Scientist: What catches my eye on this target is a methionine in a loop, right after a glycine and right before another methionine. The protein is the PTS glucose transporter subunit IIA from Eubacteriales, and the binder is an 88-residue minibinder.

Target: MFFRKKEKKTEIGSPVEGTLMTLNEVNDGVFSTGMMGSGFAVNPSSSFIVAPVDGEVTMVFPTGHALGIKTEFGLEILLHVGIETVNLNGKGFKVNVSKGQKVKCGDLLVEVNLDIIKEEKLDPFVLVIFSNGQDFNLKKIKEESQITSGETIYYVI

Starting binder: PRTFAQAMGYSEEEQERYYREAREKLGKFFPDVDLSKMSNEEIDVLSFALMMKALLMDTPEAEEMSRKNAERFGLDYEEIKAVLDKLQ

Computed backbone of the complex, before any changes:
């Protein structure tokens, strides 16, 4: 008796509600180059930044503007909130997780005050970067669109 | 691979476009430097250094992440770090 093995795939969701963007569209001259990895961005319409996938928090930057998540199968994700927001020194960021914490897709990671980002004249784009994505088979399934928090943007096959 | 674009498997046309665009973007940060006189390898070093500045490299974990990424693309981390130190 022969059984066809079903290929497993993991969903990578949007960390926030808003408008889906490519990294190139961020046009910051830094992350938009892809040098830190492939990925996507969201122009956020909400303050609540959630885990895009199940994993473990591997890094929380002291300013709260970025953090790292590693999945059980080894995909490493850098989540970066806003452009040049490191210069805010933590102003407008409330981190809800710690290094070593296990998270599920949709769990709150950080709350960002978008009014402060706007007052400082910074771009609020939320970036999801696959820092070791070249080691995986990542398939993008969404194009430019309005998206909800947790909506699948990529599969990992 | 000698450059980031080669490591990414870009065609010759894609590499040319990538480095043209990279120079345009870097010009905003280095207005007094003639970026057209620099090799694509040197452009990669500047691009990576600017990215590290944006991430605020103040923890051992962030430094290790950056070092691993530089190694994945064949970039000289110590050269990148030297550029970063001058930017700060």
């Amino acid at each position: 008796m022969f059984f066809r093995k079903k290929e497993k795939k993991t969903e990578i969701g949007s960390p926030v509600e808003g408008t889906l963007m490519t990294l190139n569209e961020v046009n910051d001259g830094v992350f938009s180059t892809g040098m830190m990895g492939s990925g996507f961005a969201v122009n956020p319409s909400s303050s609540f930044i959630v885990a895009p996938v199940d994993g473990e928090v591997t890094m929380v930057f002291p300013t709260g503007h970025a953090l790292g998540i590693k999945t059980e199968f080894g995909l490493e994700i850098l989540l970066h909130v806003g452009i040049e927001t490191v210069n805010l020194n933590g102003k407008g960021f409330k981190v809800n997780v710690s290094k070593g914490q296990k998270v599920k897709c949709g769990d709150l990671l950080v709350e960002v005050n978008l009014d402060i980002i706007k007052e400082e004249k910074l771009d609020p784009f939320v970036l999801v970067i696959f820092s070791n994505g070249q080691d995986f088979n990542l398939k993008k399934i969404k194009e430019e669109s309005q998206i909800t928090s947790g909506e699948t943007i990529y599969y990992v096959i | 691979p000698r450059t980031f674009a080669q490591a990414m498997g870009y065609s010759e046309e894609e590499q040319e476009r990538y480095y043209r665009e990279a120079r345009e973007k870097l010009g905003k940060f280095f207005p007094d430097v003639d970026l057209s006189k620099m090799s694509n390898e040197e452009i990669d070093v500047l691009s990576f250094a600017l990215m590290m500045k944006a991430l605020l490299m103040d923890t051992p974990e962030a430094e290790e992440m950056s070092r691993k990424n530089a190694e994945r693309f064949g970039l000289d981390y110590e050269e990148i770090k030297a550029v970063l130190d001058k930017l700060q």

Colleague: Every structure and outcome here is computed rather than measured, with binding judged from the modelled interface. The starting binder has no reliable placement on the target.

Scientist: What happens with lysine in place of Ala54, in binder helix 3, and tyrosine in place of Met65, in helix 4?

Colleague: Computed binding goes up sharply, and this mutant becomes the current lead. The binder now docks, with Lys54 forming a salt bridge and a backbone hydrogen bond to target Glu84. Tyr65 rests against the target's Met36, Met59 and Leu78 and hydrogen-bonds to Ser131 and the Met36 backbone. A ring with a polar tip plausibly suits that mixed surface, though the changes share the credit.

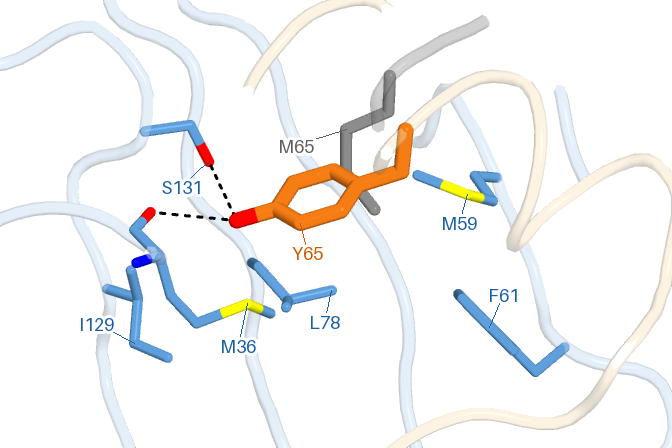
Tyrosine in place of Met65 near target Met36, Met59, Leu78 and Ser131, with the old side chain gray, the new one orange and target residues blue. Only one of the repeated predictions is pictured each time, with dashes for its possible hydrogen bonds; the description keeps to bonds found in a majority of the models.

Scientist: And histidine in place of Phe4 in helix 1, with leucine in place of Ile43 and glutamate in place of Asp44 in helix 3?

Colleague: That ranks higher, and all three are kept. The pose shifts, and position 4 moves from target Gly34 and Met35 to Gly37. Leu43 reaches Met35, where isoleucine had no steady contact, and Glu44 touches it as aspartate did. Better burial of that greasy methionine may help, but contacts also change elsewhere.

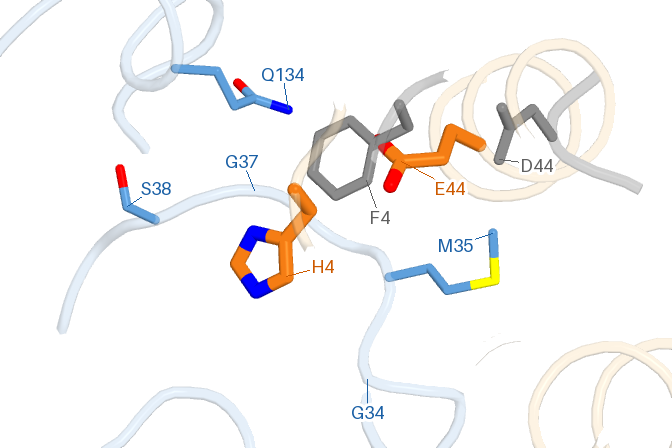
Histidine in place of Phe4 and glutamate in place of Asp44 near target Gly34, Met35 and Gly37, with the old binder overlaid on the new pose.

Scientist: Suppose we add phenylalanine in place of Tyr18 and glutamate in place of Lys28 in helix 2, alanine in place of Ser47 in helix 3, and serine in place of Thr59 in a loop?

Colleague: The set is predicted to boost binding and carries forward. Phe18 and Ala47 give up hydrogen bonds to the target's Gly34 backbone and Thr33, respectively, but stay against Met35, which may prefer nonpolar neighbors. Ser59 keeps the contact with target Phe61, and position 28 has no steady partner either way.

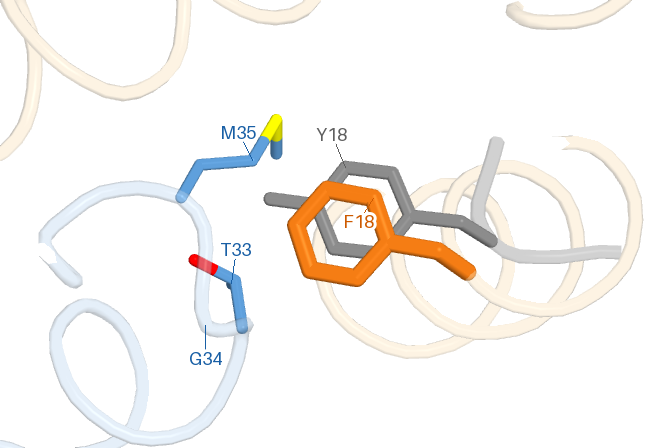
Phenylalanine in place of Tyr18 beside target Thr33, Gly34 and Met35.

Scientist: What about aspartate in place of Glu78, in helix 5?

Colleague: The ranking is essentially unchanged, so Glu78 stays. Neither acid makes steady contact with the target.

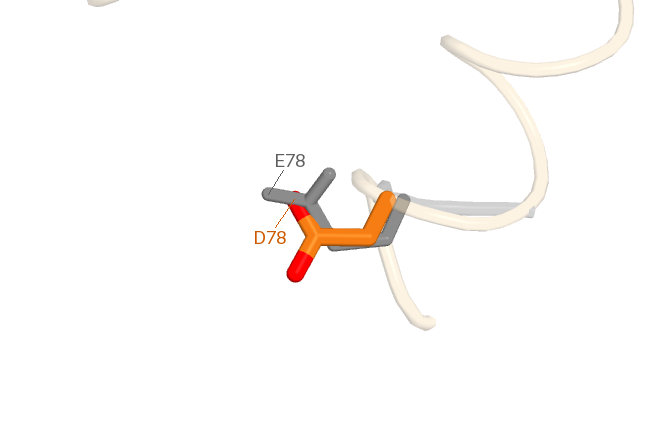
Aspartate in place of Glu78, with no target residue close enough to draw.

Scientist: How about glutamate in place of Met8 in helix 1, and lysine in place of Phe29 in helix 2?

Colleague: Computed binding goes down steeply, and the pair is dropped. Phe29 covers target Gly29 and Val30, whereas lysine keeps only Val30, and binder Lys54 loses its own contact with that valine. Glu8 merely grazes target Ser38, where methionine had no steady contact. Either change could contribute.

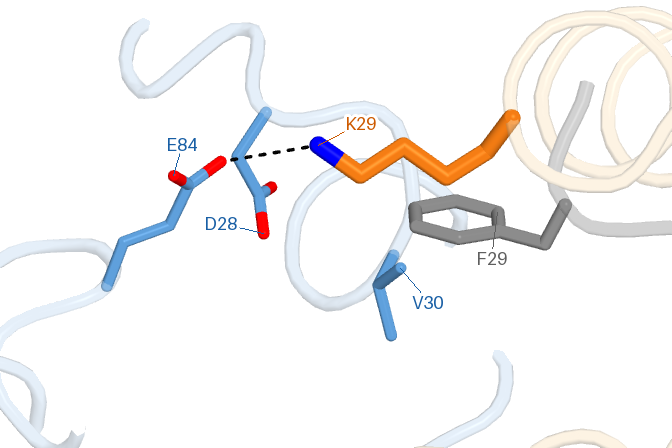
Lysine in place of Phe29 near target Asp28, Val30 and Glu84, with the old binder overlaid on the new pose.

Scientist: Tryptophan in place of Leu43, together with histidine in place of Tyr65?

Colleague: Strongly disfavored by the calculation, which no longer settles on a pose. Tryptophan may be too bulky for leucine's spot against target Met35, and histidine may cover target Met59 and Leu78 less well than tyrosine.

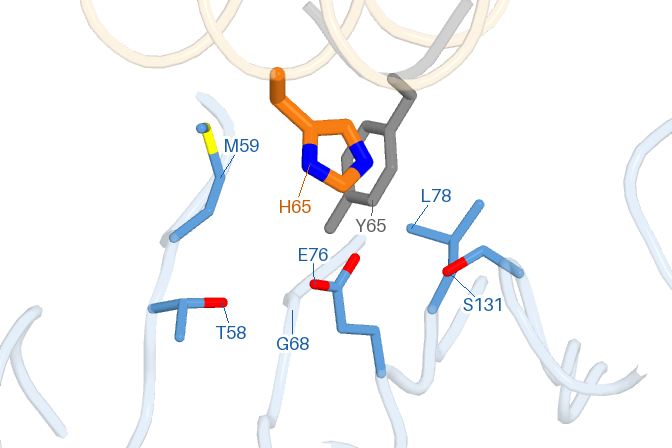
Histidine in place of binder Tyr65 near target Met59, Leu78 and Ser131.

Scientist: What of leucine in place of Lys25, in helix 2, and aspartate in place of Lys54?

Colleague: That mutant ranks far lower. In the current lead, Lys54 pairs with target Asp28 and lies against Val30. Aspartate loses both and only brushes Glu84 and Val86, and an acid is probably unwelcome among the target's acids. Leu25 still touches target Ser32 and Thr33 but loses lysine's hydrogen bond to the Ser32 backbone.

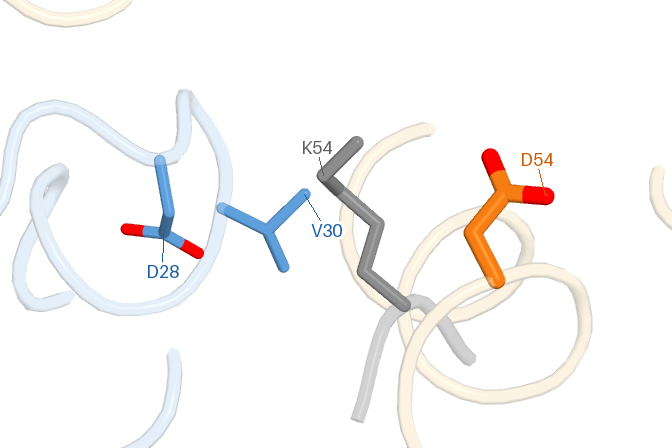
Aspartate in place of Lys54 near target Asp28 and Val30.

Scientist: And lysine in place of Phe29 by itself?

Colleague: It underperforms in silico, though less severely than with Glu8. Lysine retains target Gly29 but loses Val30, so in this setting the broad ring seems to cover the loop better.

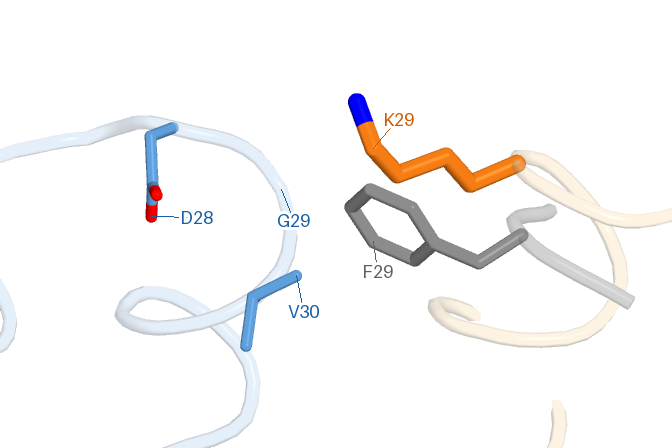
Lysine in place of Phe29 near target Asp28, Gly29 and Val30, with the old binder overlaid on the new pose.

Scientist: Take histidine in place of Phe29, aspartate in place of Glu44, lysine in place of Leu50 in helix 3, and methionine in place of Tyr65. How does that fare?

Colleague: It is predicted to diminish binding. His29 and Lys50 both lose target Val30, and Asp44 leaves Met35. Met65 keeps target Leu78 but not Met59 or Ser131. Thinner nonpolar contact in several places is a likely cause.

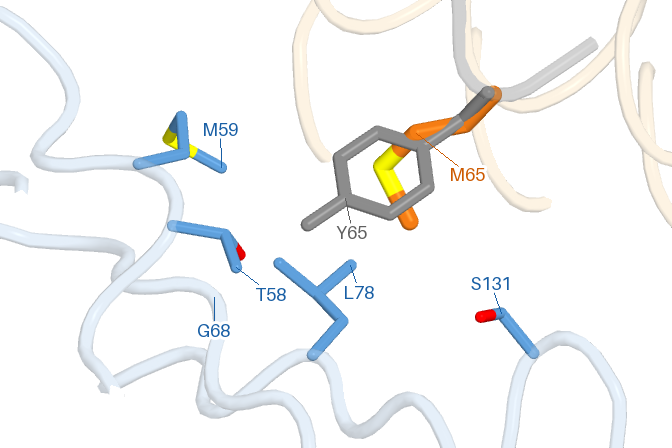
Methionine in place of binder Tyr65 near target Met59, Leu78 and Ser131.

Scientist: What does arginine in place of Leu56 do, at the end of helix 3?

Colleague: It ranks lower. Arginine gains a salt bridge to target Glu84 and a hydrogen bond to Asn87, but abandons Phe61, and binder Leu55 loses its backbone hydrogen bond to target His65. The new polar contacts apparently don't repay those losses.

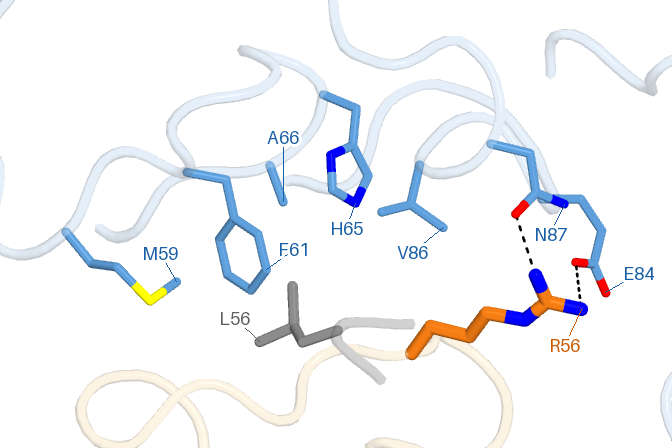
Arginine in place of Leu56 among target Phe61, His65, Glu84 and Asn87.

Scientist: And going back to phenylalanine in place of His4?

Colleague: Computed binding holds about level, and His4 remains. Histidine hydrogen-bonds to target Gln134 and the Met35 backbone, while phenylalanine simply leans on Gly37. Those bonds therefore look dispensable.

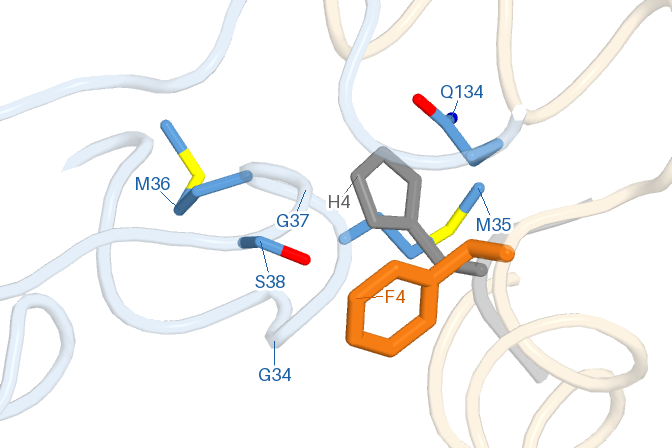
Phenylalanine in place of His4 near target Met35, Gly37 and Gln134.

Scientist: Glutamine in place of Asn69, in helix 4?

Colleague: It outperforms the current lead in silico and replaces it. Asparagine hardly reaches target Ser131, while glutamine hydrogen-bonds to the backbones of both Met36 and Ser131. The extra methylene probably brings the amide within range.

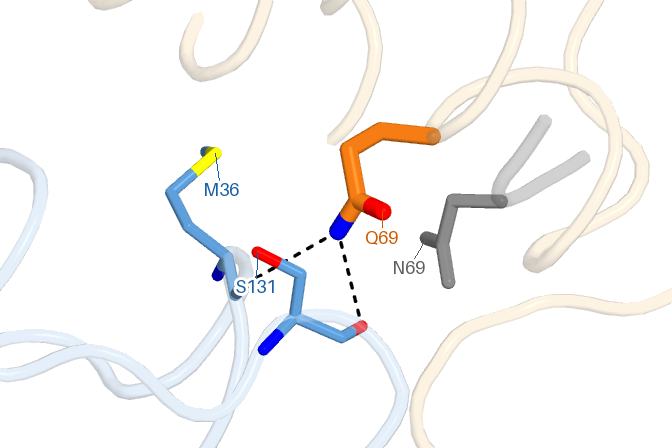
Glutamine in place of Asn69 beside target Met36 and Ser131.

Scientist: With Gln69 present, how does lysine in place of Phe29 do?

Colleague: Computed binding goes down. Phenylalanine now lies along target Asn27, Asp28 and Gly29, whereas lysine only skims Asp28 and Val30. The pose shifts too, and binder Lys25 loses a hydrogen bond to the target's Asn24 backbone.

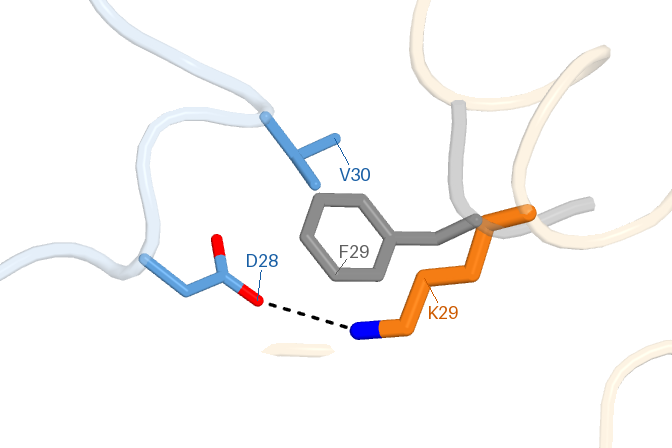
Lysine in place of Phe29 near target Asp28 and Val30, with the old binder overlaid on the new pose.

Scientist: What about isoleucine in place of Leu43, plus lysine in place of Ala62 in helix 4?

Colleague: The calculation disfavors it heavily. Isoleucine, which branches closer to the backbone, scarcely meets target Met35. Position 62 only grazes target Phe61 before and after. Binder Lys54 also loses its contacts with target Asp28, Val30 and Phe31, and the local contacts don't explain why.

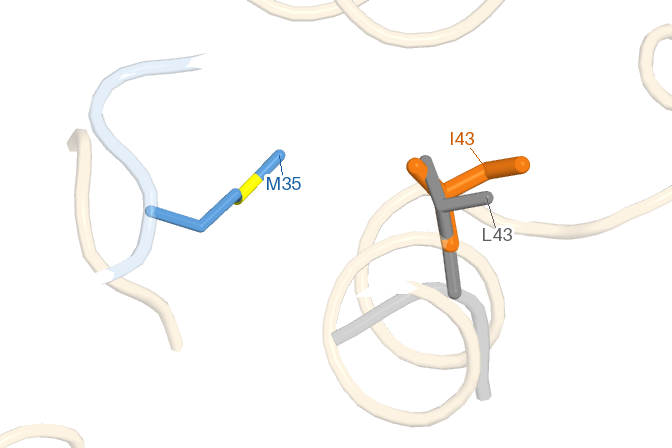
Isoleucine in place of Leu43 beside target Met35.

Scientist: Phenylalanine in place of His4, isoleucine in place of Phe18, and tyrosine in place of Lys54?

Colleague: This mutant underperforms in silico. Phe4 still touches target Met35, but Ile18 loses Gly34 and Met35. Tyr54 gives up lysine's salt bridge to target Glu84, its hydrogen bonds, and its contact with Val30 and Phe31. Since Phe4 alone was neutral earlier, the other two are likelier causes.

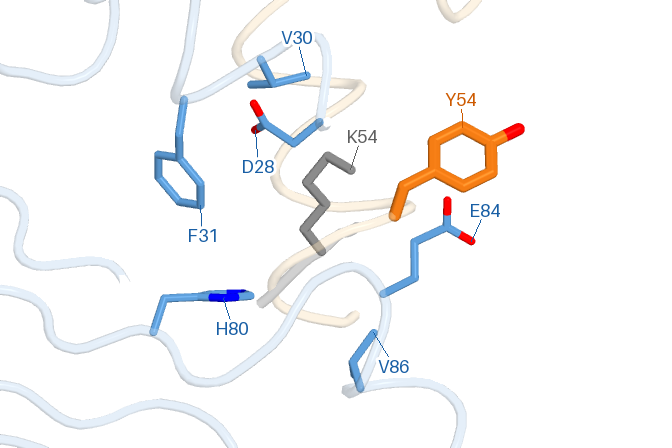
Tyrosine in place of Lys54 near target Asp28, Val30, Phe31 and Glu84.

Scientist: Consider serine in place of Lys25, tryptophan in place of Lys54, isoleucine in place of Tyr65, and histidine in place of Arg72 in helix 4.

Colleague: Together they are predicted to diminish binding drastically, leaving no dependable pose. Lys25 had hydrogen-bonded to target Asn24, and Tyr65 to Ser131, while Lys54 and Arg72 paired with target Glu84 and Glu76. So much goes at once that no single change can be blamed.

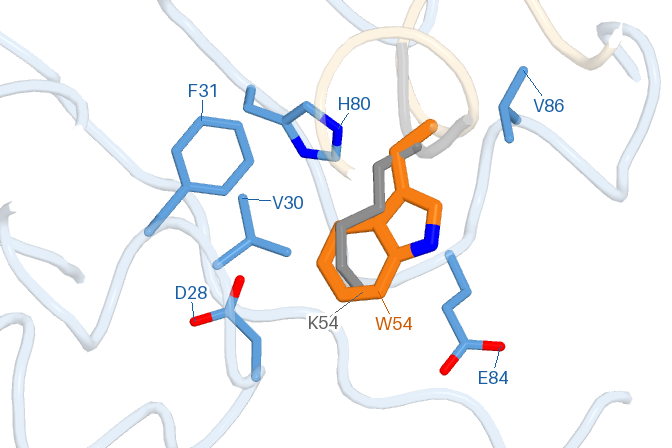
Tryptophan in place of Lys54 near target Asp28, Val30, Phe31 and Glu84.

Scientist: And lysine in place of Phe29, with aspartate in place of Asn40 in helix 3 and glycine in place of Met57 in a loop?

Colleague: The combination is favored by the calculation, and all three are kept. Lys29 now hydrogen-bonds to the target's Asn27 backbone and lies against Asp28. Position 40 has no steady contact either way, and Gly57 just brushes target Val86, where methionine had no steady partner. Lys29 alone ranked lower, so its companions seem to matter, perhaps by letting the binder settle differently. The contacts don't show how.

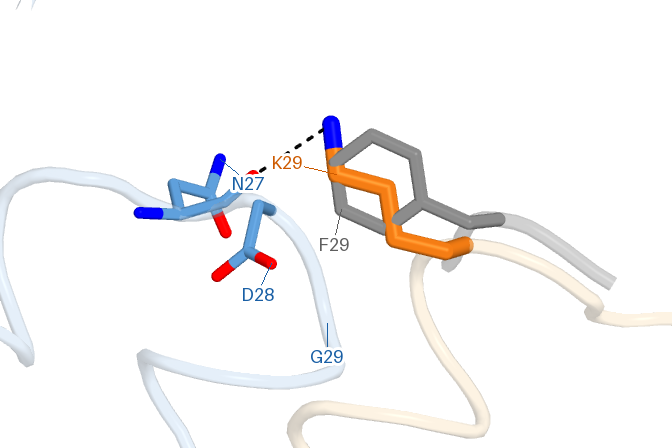
Lysine in place of Phe29 beside target Asn27, Asp28 and Gly29.

Scientist: Which design comes out best overall?

Colleague: That last mutant, which ranks far higher than the start and has a confidently predicted interface.

Final binder: PRTHAQAMGYSEEEQERFYREAREKLGEKFPDVDLSKMSDEELEVLAFALMMKKLLGDSPEAEEYSRKQAERFGLDYEEIKAVLDKLQ

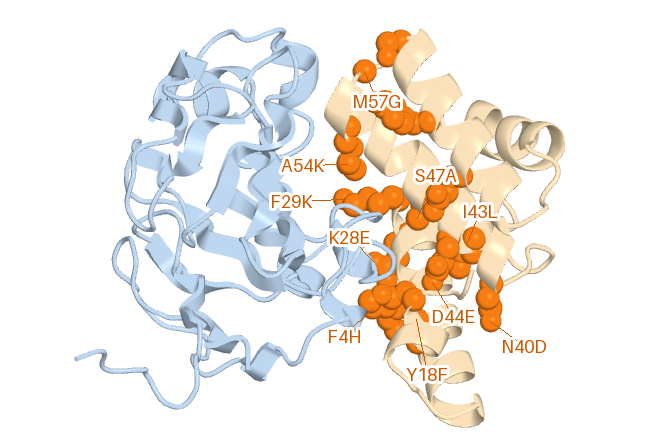
The whole final complex, with the target pale blue, the binder pale orange and side chains that differ from the start as orange spheres.

Scientist: So what does this target want from a binder?

Colleague: The predictions favor surrounding target Met35 with largely nonpolar surface, here from binder Phe18, Tyr19, Ala22 and Leu43, helped by His4 and Glu44. Binder Phe48, Leu50 and Met51 cover target Val30, Phe31 and Met36, while Leu55 and Leu56 meet Phe61. Position 54 does best as lysine, whose chain lies along Val30 and Phe31 and whose charge pairs with Asp28 and Glu84. Lys25 supplies hydrogen bonds to target Asn24 and Ser32.

The predictions also favor tyrosine at binder position 65 and glutamine at 69, although neither is among the final model's steady contacts. Position 29 depends on context, with phenylalanine preferred unless lysine comes with Asp40 and Gly57. Avoid arginine at 56, and be wary of acids or aromatics at 54 and of tryptophan or isoleucine at 43, though those were only tried alongside other changes.